# Designing an antibody Fv against an ATP-cone domain-containing protein

Target, an ATP-cone domain-containing protein: MTLVVKRKGRKEAFDEKKLYASIFAACQECGLENEKSEHISEKIVHELNAHLKDRHEVNSTEIFGFVIEKLARLNEAVAFMYETHRDLVRS

Starting Fv, with heavy and light chains each numbered sequentially: VH: EVQLLESGGGLVQPGGSLRLSCAASGFTLSDYSVAWVRQAPGKGLEWVSLLADYYDGAYYADSVKGRFTISRDNSKNTLFLQMNRLRVEDTAVYFCVRQDNDGTLGFALWGRGTLVTVSS VL: DIQMTQSPSTLSASVGDRVTMTCRASQTTGRGVAWYQQKPGKAPKLLIYQASNLQSGIPSRFSGSGSGTEFTLTISSLQPDDVATYYCQQFYPYITFGLGTKVEIK

The two are predicted to dock like this:
Amino acid sequence: MTLVVKRKGRKEAFDEKKLYASIFAACQECGLENEKSEHISEKIVHELNAHLKDRHEVNSTEIFGFVIEKLARLNEAVAFMYETHRDLVRS
Amino acid sequence: EVQLLESGGGLVQPGGSLRLSCAASGFTLSDYSVAWVRQAPGKGLEWVSLLADYYDGAYYADSVKGRFTISRDNSKNTLFLQMNRLRVEDTAVYFCVRQDNDGTLGFALWGRGTLVTVSS
Amino acid sequence: DIQMTQSPSTLSASVGDRVTMTCRASQTTGRGVAWYQQKPGKAPKLLIYQASNLQSGIPSRFSGSGSGTEFTLTISSLQPDDVATYYCQQFYPYITFGLGTKVEIK
């Protein structure tokens, strides 16, 4: 189980469902269709899980950087939304 | 006491370059998304660029993409805007602004602005 | 690209009047808009965020409403200090401002 180290040092278990929901919400706010939103969200979560495979701990900033980098290659507007609309990411 | 202070504006010829600075005081700049917004004399507001607080993701308005570069030096708590290949239509007062990251989708903190004049 | 249309471009009213101005977006995220007041030679001041939330320190005569693509800023009783240009701003997907509504006193 990978622990996420938050900016202020708090640790919590990595929650891929919460991550998926935040990416999906950013896609929806950009007006993407449900199917494309699911595809992008699934793809990024899958790639992140592979990235974290042997990790015991990861900083939350590394997770968000990974997500933003992947989003920017797939859809720059979604990447902007994800980076600038913190309430979507935290909900 | 929380302040943003722009500097580096001036007169420059078309095709020239200029670097704007925005010094932050009373808060840590890297904890916030920060942006440049400009206003041509007698005109409305236009967003120029934003530097996100997570990964230094840089975003640009189409009118400046490829010519302007936003950056930050955390050791100096200062935001920069490098402006290259300047055009007459870039003439404006340039404001440095901070986006609050608590769900407010607006800019509550503005600098005083610095004037850039692009003229031959 | 989001287009933000503000109307009217100029609004003239008497002290004490209720004034309303509108901002229409070409499309929406459902996140609402921010409203700013700007006086000549000054930086804009945030009044309202996310359509209807009053920013700290702003007089309660200012209010915002709207959803979807249409938003309004209302001043319940116009004061001389309210002479300014007002801008709406949307954060979707990028940042876009309206062209402004200039408020004058008759």
């Amino acid at each position: 189980m990978t622990l996420v180290v938050k900016r202020k040092g708090r640790k919590e278990a990595f929650d891929e469902k919460k991550l998926y929901a935040s990416i999906f919400a950013a896609c929806q706010e950009c007006g993407l269709e449900n199917e494309k939103s699911e595809h992008i969200s699934e793809k990024i979560v899958h790639e992140l899980n592979a990235h974290l495979k042997d990790r015991h701990e990861v900083n939350s900033t590394e997770i968000f950087g990974f997500v933003i980098e992947k989003l920017a290659r797939l859809n720059e507007a979604v990447a902007f939304m994800y980076e600038t609309h913190r309430d979507l990411v935290r909900s | 006491e929380v302040q943003l202070l722009e500097s580096g504006g001036g007169l420059v010829q078309p095709g020239g370059s200029l670097r704007l600075s925005c010094a932050a005081s009373g808060f840590t700049l890297s904890d916030y998304s920060v942006a440049w917004v400009r206003q041509a004399p007698g005109k409305g507001l236009e967003w120029v660029s934003l530097l996100a607080d997570y990964y230094d993701g840089a975003y640009y308005a189409d009118s400046v993409k490829g010519r302007f570069t936003i950056s930050r030096d955390n050791s100096k708590n200062t935001l920069f805007l490098q402006m290259n290949r300047l055009r007459v239509e870039d003439t404006a007062v340039y404001f440095c602004v901070r986006q609050d990251n608590d769900g407010t989708l607006g800019f509550a903190l503005w600098g005083r602005g610095t004037l850039v004049t692009v003229s031959s | 690209d989001i287009q933000m249309t503000q109307s009217p471009s100029t609004l003239s009213a008497s002290v004490g009047d209720r004034v309303t101005m509108t901002c229409r977006a070409s499309q929406t995220t459902g996140r609402g808009v921010a409203w700013y007041q700007q006086k000549p030679g000054k930086a804009p001041k945030l009044l309202i965020y996310q359509a209807s939330n009053l920013q700290s320190g702003i007089p309660s005569r200012f209010s915002g409403s709207g959803s979807g693509t249409e938003f309004t800023l209302t001043i319940s009783s116009l004061q001389p200090d309210d002479v300014a240009t007002y801008y709406c701003q949307q954060f979707y997907p990028y940042i876009t401002f309206g062209l402004g509504t200039k408020v004058e006193i008759k």

All structures and outcomes here are computed predictions rather than measurements, and real binding may differ.

## The loops of both chains

Design 1 makes the replacements heavy Y59L in CDR-H2 and light F91I in CDR-L3. The starting Fv, our template, has no reliable placement on the target, so neither old residue has known partners. The result is a poorer predicted binder. It too lacks a dependable pose, leaving no contacts to explain the cost of trading two rings for aliphatic side chains.

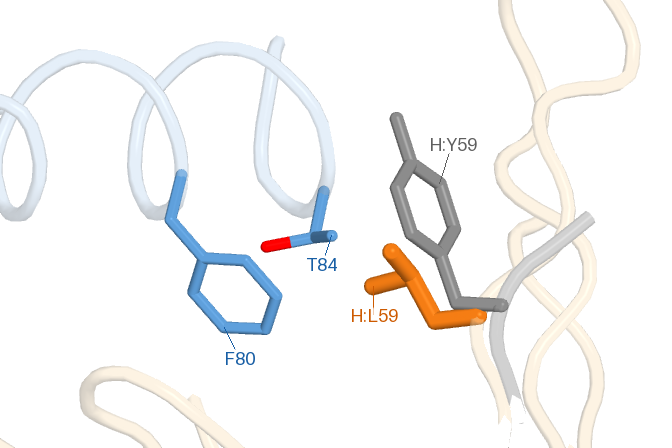
Heavy Y59L near target F80 and T84, with the old binder laid onto the new pose, the old side chain gray, the new one orange and target residues blue. Throughout, dashed lines are the polar contacts of just the one model drawn; a bond that most other predictions lack is treated as absent in the text.

Design 2 changes two CDR-H3 residues with no assignable contacts, through heavy N101H and L105Q. It is neither a better nor a poorer predicted binder. The extra polarity leaves the pose unresolved, and the template stays.

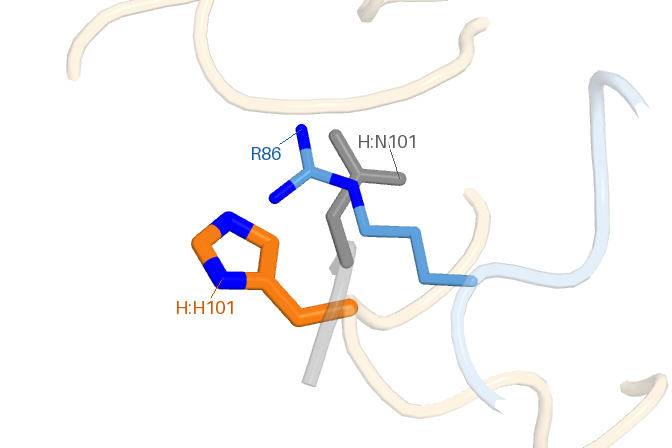
Heavy N101H with target R86.

Design 3 pairs heavy G103P in CDR-H3 with light R31Y in CDR-L1, again at positions without established partners. Predicted binding is about the same. Proline restricts a backbone and tyrosine offers a ring for packing, but the Fv still finds no definite site.

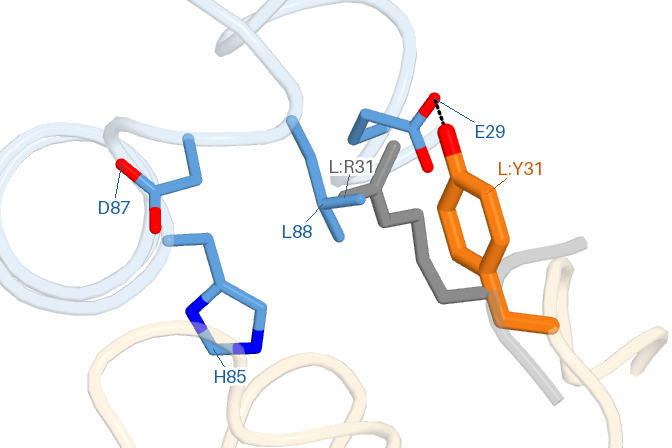
Light R31Y with target E29, H85, D87 and L88.

Design 4 alters neighbours in CDR-L3, light P93I and Y94F, whose original partners are likewise unknown. This is a far better predicted binder, and it becomes the template. A pose now emerges, with light I93 against target C30 and light F94 against target E76, A77 and F80. Losing the proline may let the loop reshape, while two nonpolar side chains probably suit this partly hydrophobic helical surface. We cannot divide the credit between them.

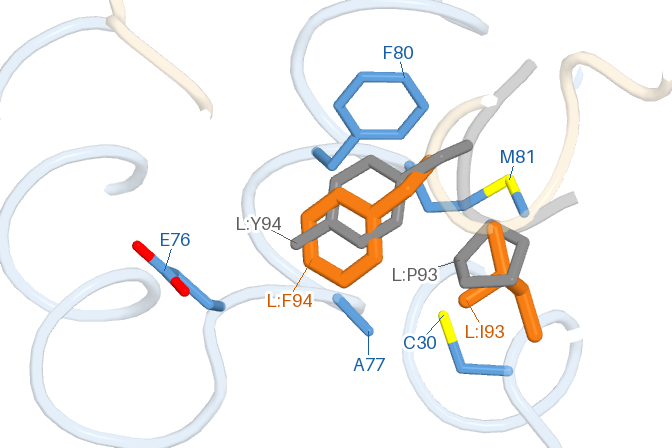
Light P93I and Y94F with target C30, E76, A77, F80 and M81.

## CDR-H2 and the surrounding contacts

Design 5 combines heavy Y54R in CDR-H2 with light Y92H in CDR-L3. Heavy Y54 rests on target R7, while light Y92 hydrogen-bonds to target E29 and packs against E29 and M81. The design is a comparable predicted binder, so the template stands. Heavy R54 still touches target R7, bringing two positive charges together. Light H92 keeps the packing and bonds to the backbone of target E29, and heavy Y59 picks up target E76. The retained packing may explain why so little changes.

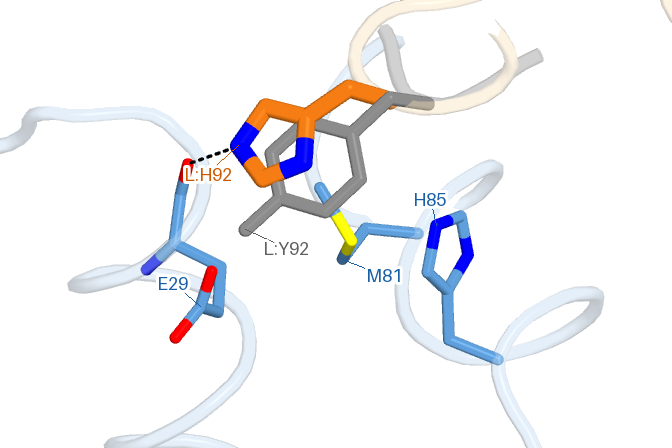
Light Y92H with target E29, M81 and H85.

In design 6, the replacements are heavy Y55L and D102T. Heavy Y55 lies across target T61, F64, G65 and I68, and heavy D102 forms a salt bridge with target R86. Together they give a poorer predicted binder. Heavy L55 gains a backbone hydrogen bond to target E83 but no longer reaches G65 or I68. Heavy T102 trades the salt bridge for a hydrogen bond to target D87. Either reduced coverage of the helix or the lost charge could be responsible.

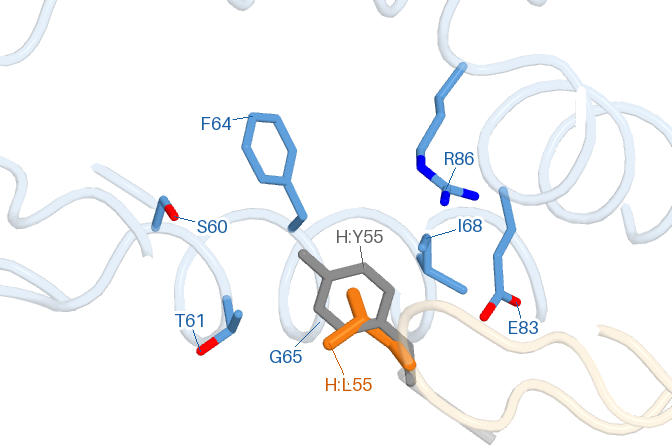
Heavy Y55L with target T61, F64, G65, I68 and E83.

Design 7 revisits heavy Y54R and light Y92H, whose tyrosines touch target R7 and target E29 and M81 respectively. It adds heavy G57S, where the glycine backbone bonds to target E83. Predicted binding hardly moves, and nothing is carried forward. Heavy S57 hydrogen-bonds to target E83, while light H92 and heavy Y59 behave as in design 5. However, heavy R54 sits near the positive target R7 and R86, and heavy D102 near the negative target D87. These repulsions may offset any benefit.

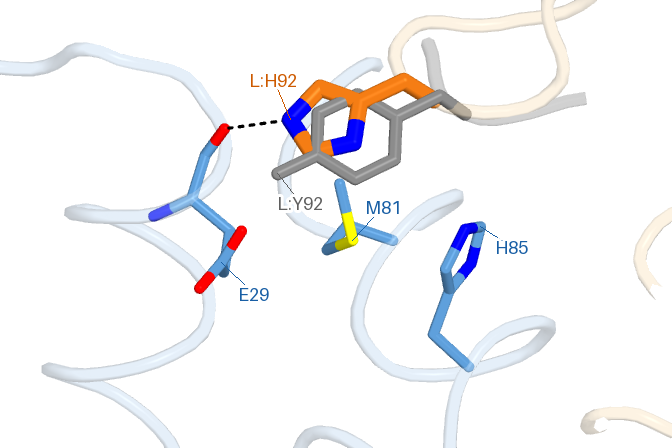
Light Y92H beside target E29, M81 and H85.

Design 8 couples heavy Y54R, at the contact with target R7, to light G32N, at a CDR-L1 position with no stable partner. Again we get an equivalent predicted binder and keep the template. Heavy R54 now packs against target F64 and the like-charged R86, and light N32 hydrogen-bonds to target H85. Meanwhile heavy D102 loses its salt bridge, heavy L105 leaves target H85, and light I95 leaves target F80. Gains and losses seem to balance.

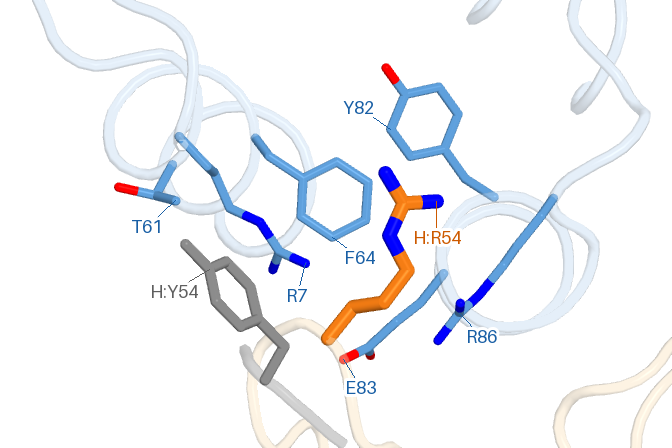
Heavy Y54R with target R7, F64, E83 and R86.

Design 9 brings together heavy D53N, heavy N101D and light Y92H. Heavy D53 has a salt bridge to target R86, heavy N101 has no lasting contact, and light Y92 meets target E29 and M81. A better predicted binder results, and all three replacements enter the template. Light H92 again keeps its packing and bonds to the backbone of target E29, but neither heavy N53 nor D101 holds onto the target. The contacts do not explain the gain, which comes despite a lost salt bridge. Moving a negative charge from CDR-H2 to CDR-H3 might influence loop shape, although no replacement is tested alone.

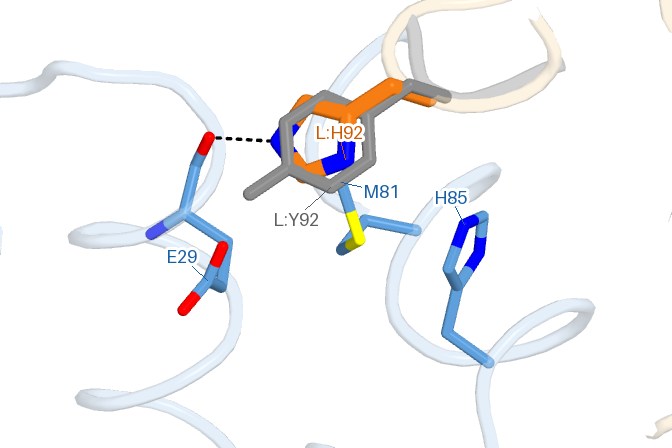
Light Y92H shown with target E29, M81 and H85.

## The helical surface around target F64, F80 and E83

Design 10 tests heavy Y55I with light F94W. Heavy Y55 now covers target T61, F64, I68 and E83, bonding to E83 through its backbone, and light F94 covers target E76, A77 and F80. As a predicted binder, the design is level with the template, which stays. Heavy I55 keeps the bond and packs against target F64, G65, I68 and E83, while light W94 retains the phenylalanine's partners. Both positions appear to accept another bulky hydrophobic group when coverage is preserved.

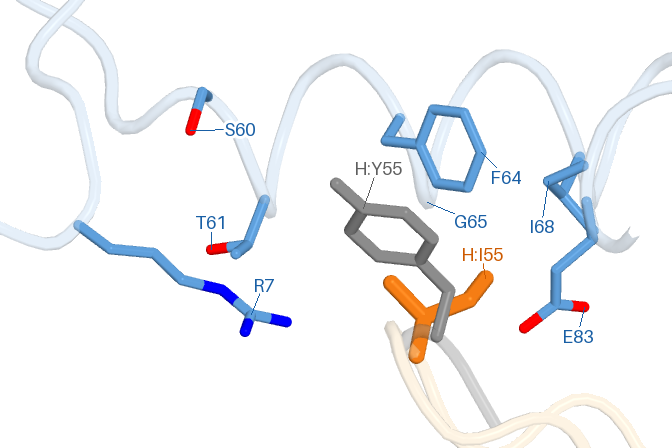
Heavy Y55I with target T61, F64, G65, I68 and E83.

Design 11 carries heavy A52I, Y59F and L105N. Heavy A52 touches target E83, and heavy L105 touches target H85. Heavy Y59 packs against target E76, A79 and F80, and hydrogen-bonds to E83 and the A79 backbone. The combination is a far poorer predicted binder.

Heavy F59 still packs but, lacking a hydroxyl, makes neither bond. Heavy I52 remains against target E83, and heavy N105 loses contact. The backbones of heavy D56 and G57 also release target E83, and light I95 leaves target F80. New contacts, from heavy L50 to target F80 and from light R31 to target H85 and D87, including a salt bridge, do not compensate. A likely cause is the broken network around target E83, whose carboxylate needs hydrogen-bond donors when covered. The missing hydroxyl and crowding by isoleucine could both contribute.

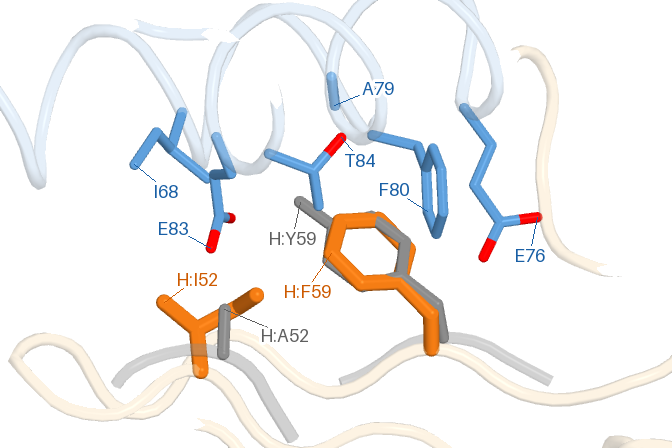
Heavy Y59F and A52I with target E76, A79, F80 and E83.

Design 12 makes heavy D56G and G57S, where both old residues bond to target E83 through their backbones. It is a better predicted binder and takes over as the template. Both backbone bonds persist, and heavy S57 adds a side-chain bond to target E83. Heavy Y55 gives up target T61 and gains a hydrogen bond to target E69. Glycine removes a negative charge near the glutamate and may help the turn fit. Since G57S gives no net gain in design 7, any benefit from it probably depends on context.

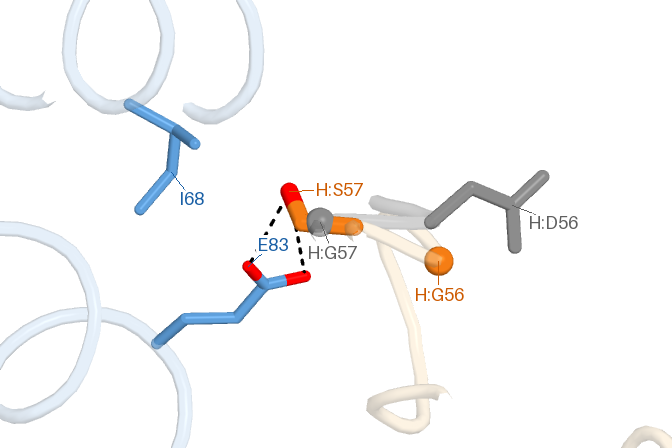
Heavy D56G and G57S with target I68 and E83.

## CDR-H3 and CDR-L3 near target H85

Design 13 introduces heavy D102P and L105I. Heavy D102 now only grazes target T84 and R86, while heavy L105 rests against target H85. This yields a poorer predicted binder. Heavy P102 has no persistent partner, and heavy I105 still meets target H85. So small a change in contacts explains little, though proline and a branch close to the backbone could strain CDR-H3.

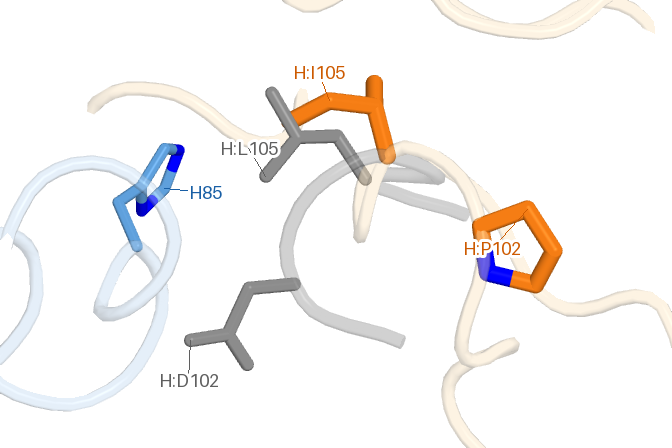
Heavy D102P and L105I with target H85, the old binder laid onto the new pose.

Design 14 combines heavy V34M in CDR-H1, heavy G106A in CDR-H3 and light F91Y. Neither heavy residue has a regular target partner. Light F91 packs against target F80, T84 and H85, with a backbone hydrogen bond to H85. The template remains, as this is a poorer predicted binder. Light Y91 keeps the bond but loses the packing, perhaps because its hydroxyl fits badly. Heavy M34 and A106 stay off the target, but their added bulk could shift the loops.

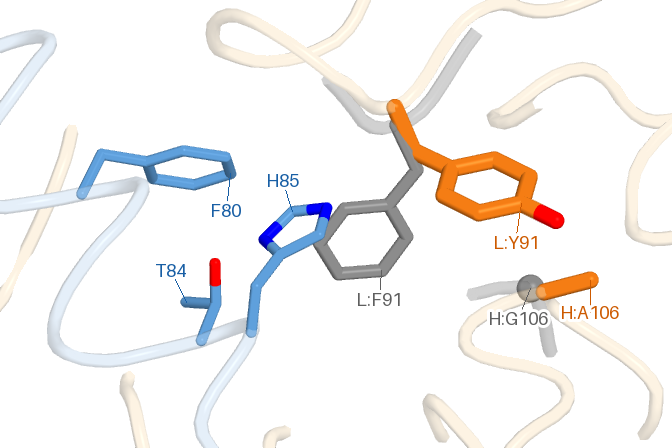
Light F91Y and heavy G106A with target F80, T84 and H85.

Design 15 makes light F91S and H92K. Light F91 sits against target F80, T84 and H85, while light H92 packs against target E29 and M81 and bonds to the E29 backbone. The pair produces a poorer predicted binder. Light S91 merely brushes target F80 and H85. Light K92 keeps its packing and swaps the backbone bond for a salt bridge to target E29, and heavy L105 gains target F80 and T84. These additions probably cannot make up for the missing ring.

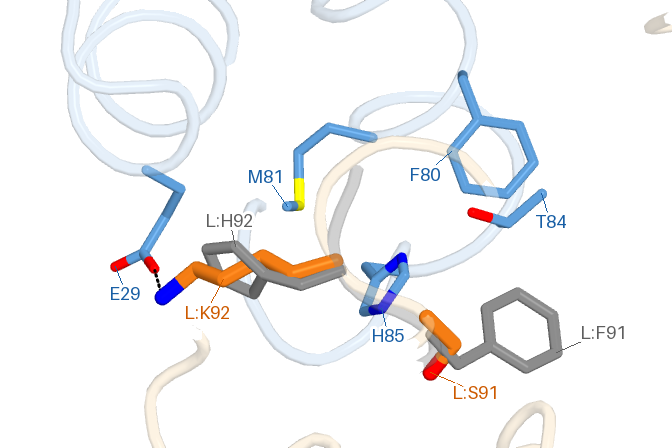
Light F91S and H92K with target E29, F80, M81, T84 and H85.

## What this target wants

Design 12 is the best overall, a far better predicted binder than the start, with a confidently modelled interface. It carries heavy D53N, D56G, G57S and N101D, and light Y92H, P93I and Y94F.

Its sequence: VH: EVQLLESGGGLVQPGGSLRLSCAASGFTLSDYSVAWVRQAPGKGLEWVSLLANYYGSAYYADSVKGRFTISRDNSKNTLFLQMNRLRVEDTAVYFCVRQDDDGTLGFALWGRGTLVTVSS VL: DIQMTQSPSTLSASVGDRVTMTCRASQTTGRGVAWYQQKPGKAPKLLIYQASNLQSGIPSRFSGSGSGTEFTLTISSLQPDDVATYYCQQFHIFITFGLGTKVEIK

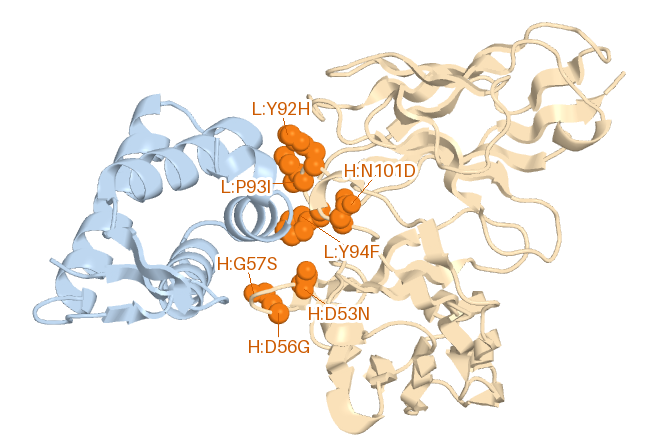
The whole final complex, with the target pale blue, the binder pale orange and side chains that differ from the start as orange spheres.

The predictions favor a largely hydrophobic CDR-L3. Light F91, F94 and I95 gather around target F80, and light I93 covers target C30. Tryptophan also appears acceptable at light 94, and either histidine or tyrosine fits light 92 against target E29 and M81.

In CDR-H2, they favor hydrogen-bond donors around target E83: the backbones of heavy G56 and S57 and the hydroxyls of heavy S57 and Y59, with a small A52 alongside. Heavy 55 suits a bulky side chain reaching target F64 and I68, and heavy Y54 lies against target R7, F64 and R86. At the edges, heavy L105 covers target H85, and heavy framework K65 forms a salt bridge with target E76.

The predictions argue against replacing light F91, stripping donors from target E83, or putting proline at heavy 102, although each warning comes from combined replacements. Arginine at heavy 54 faces positive target residues and brings no predicted gain. Overall, preserved packing and a satisfied target E83 appear to count for more than an extra salt bridge.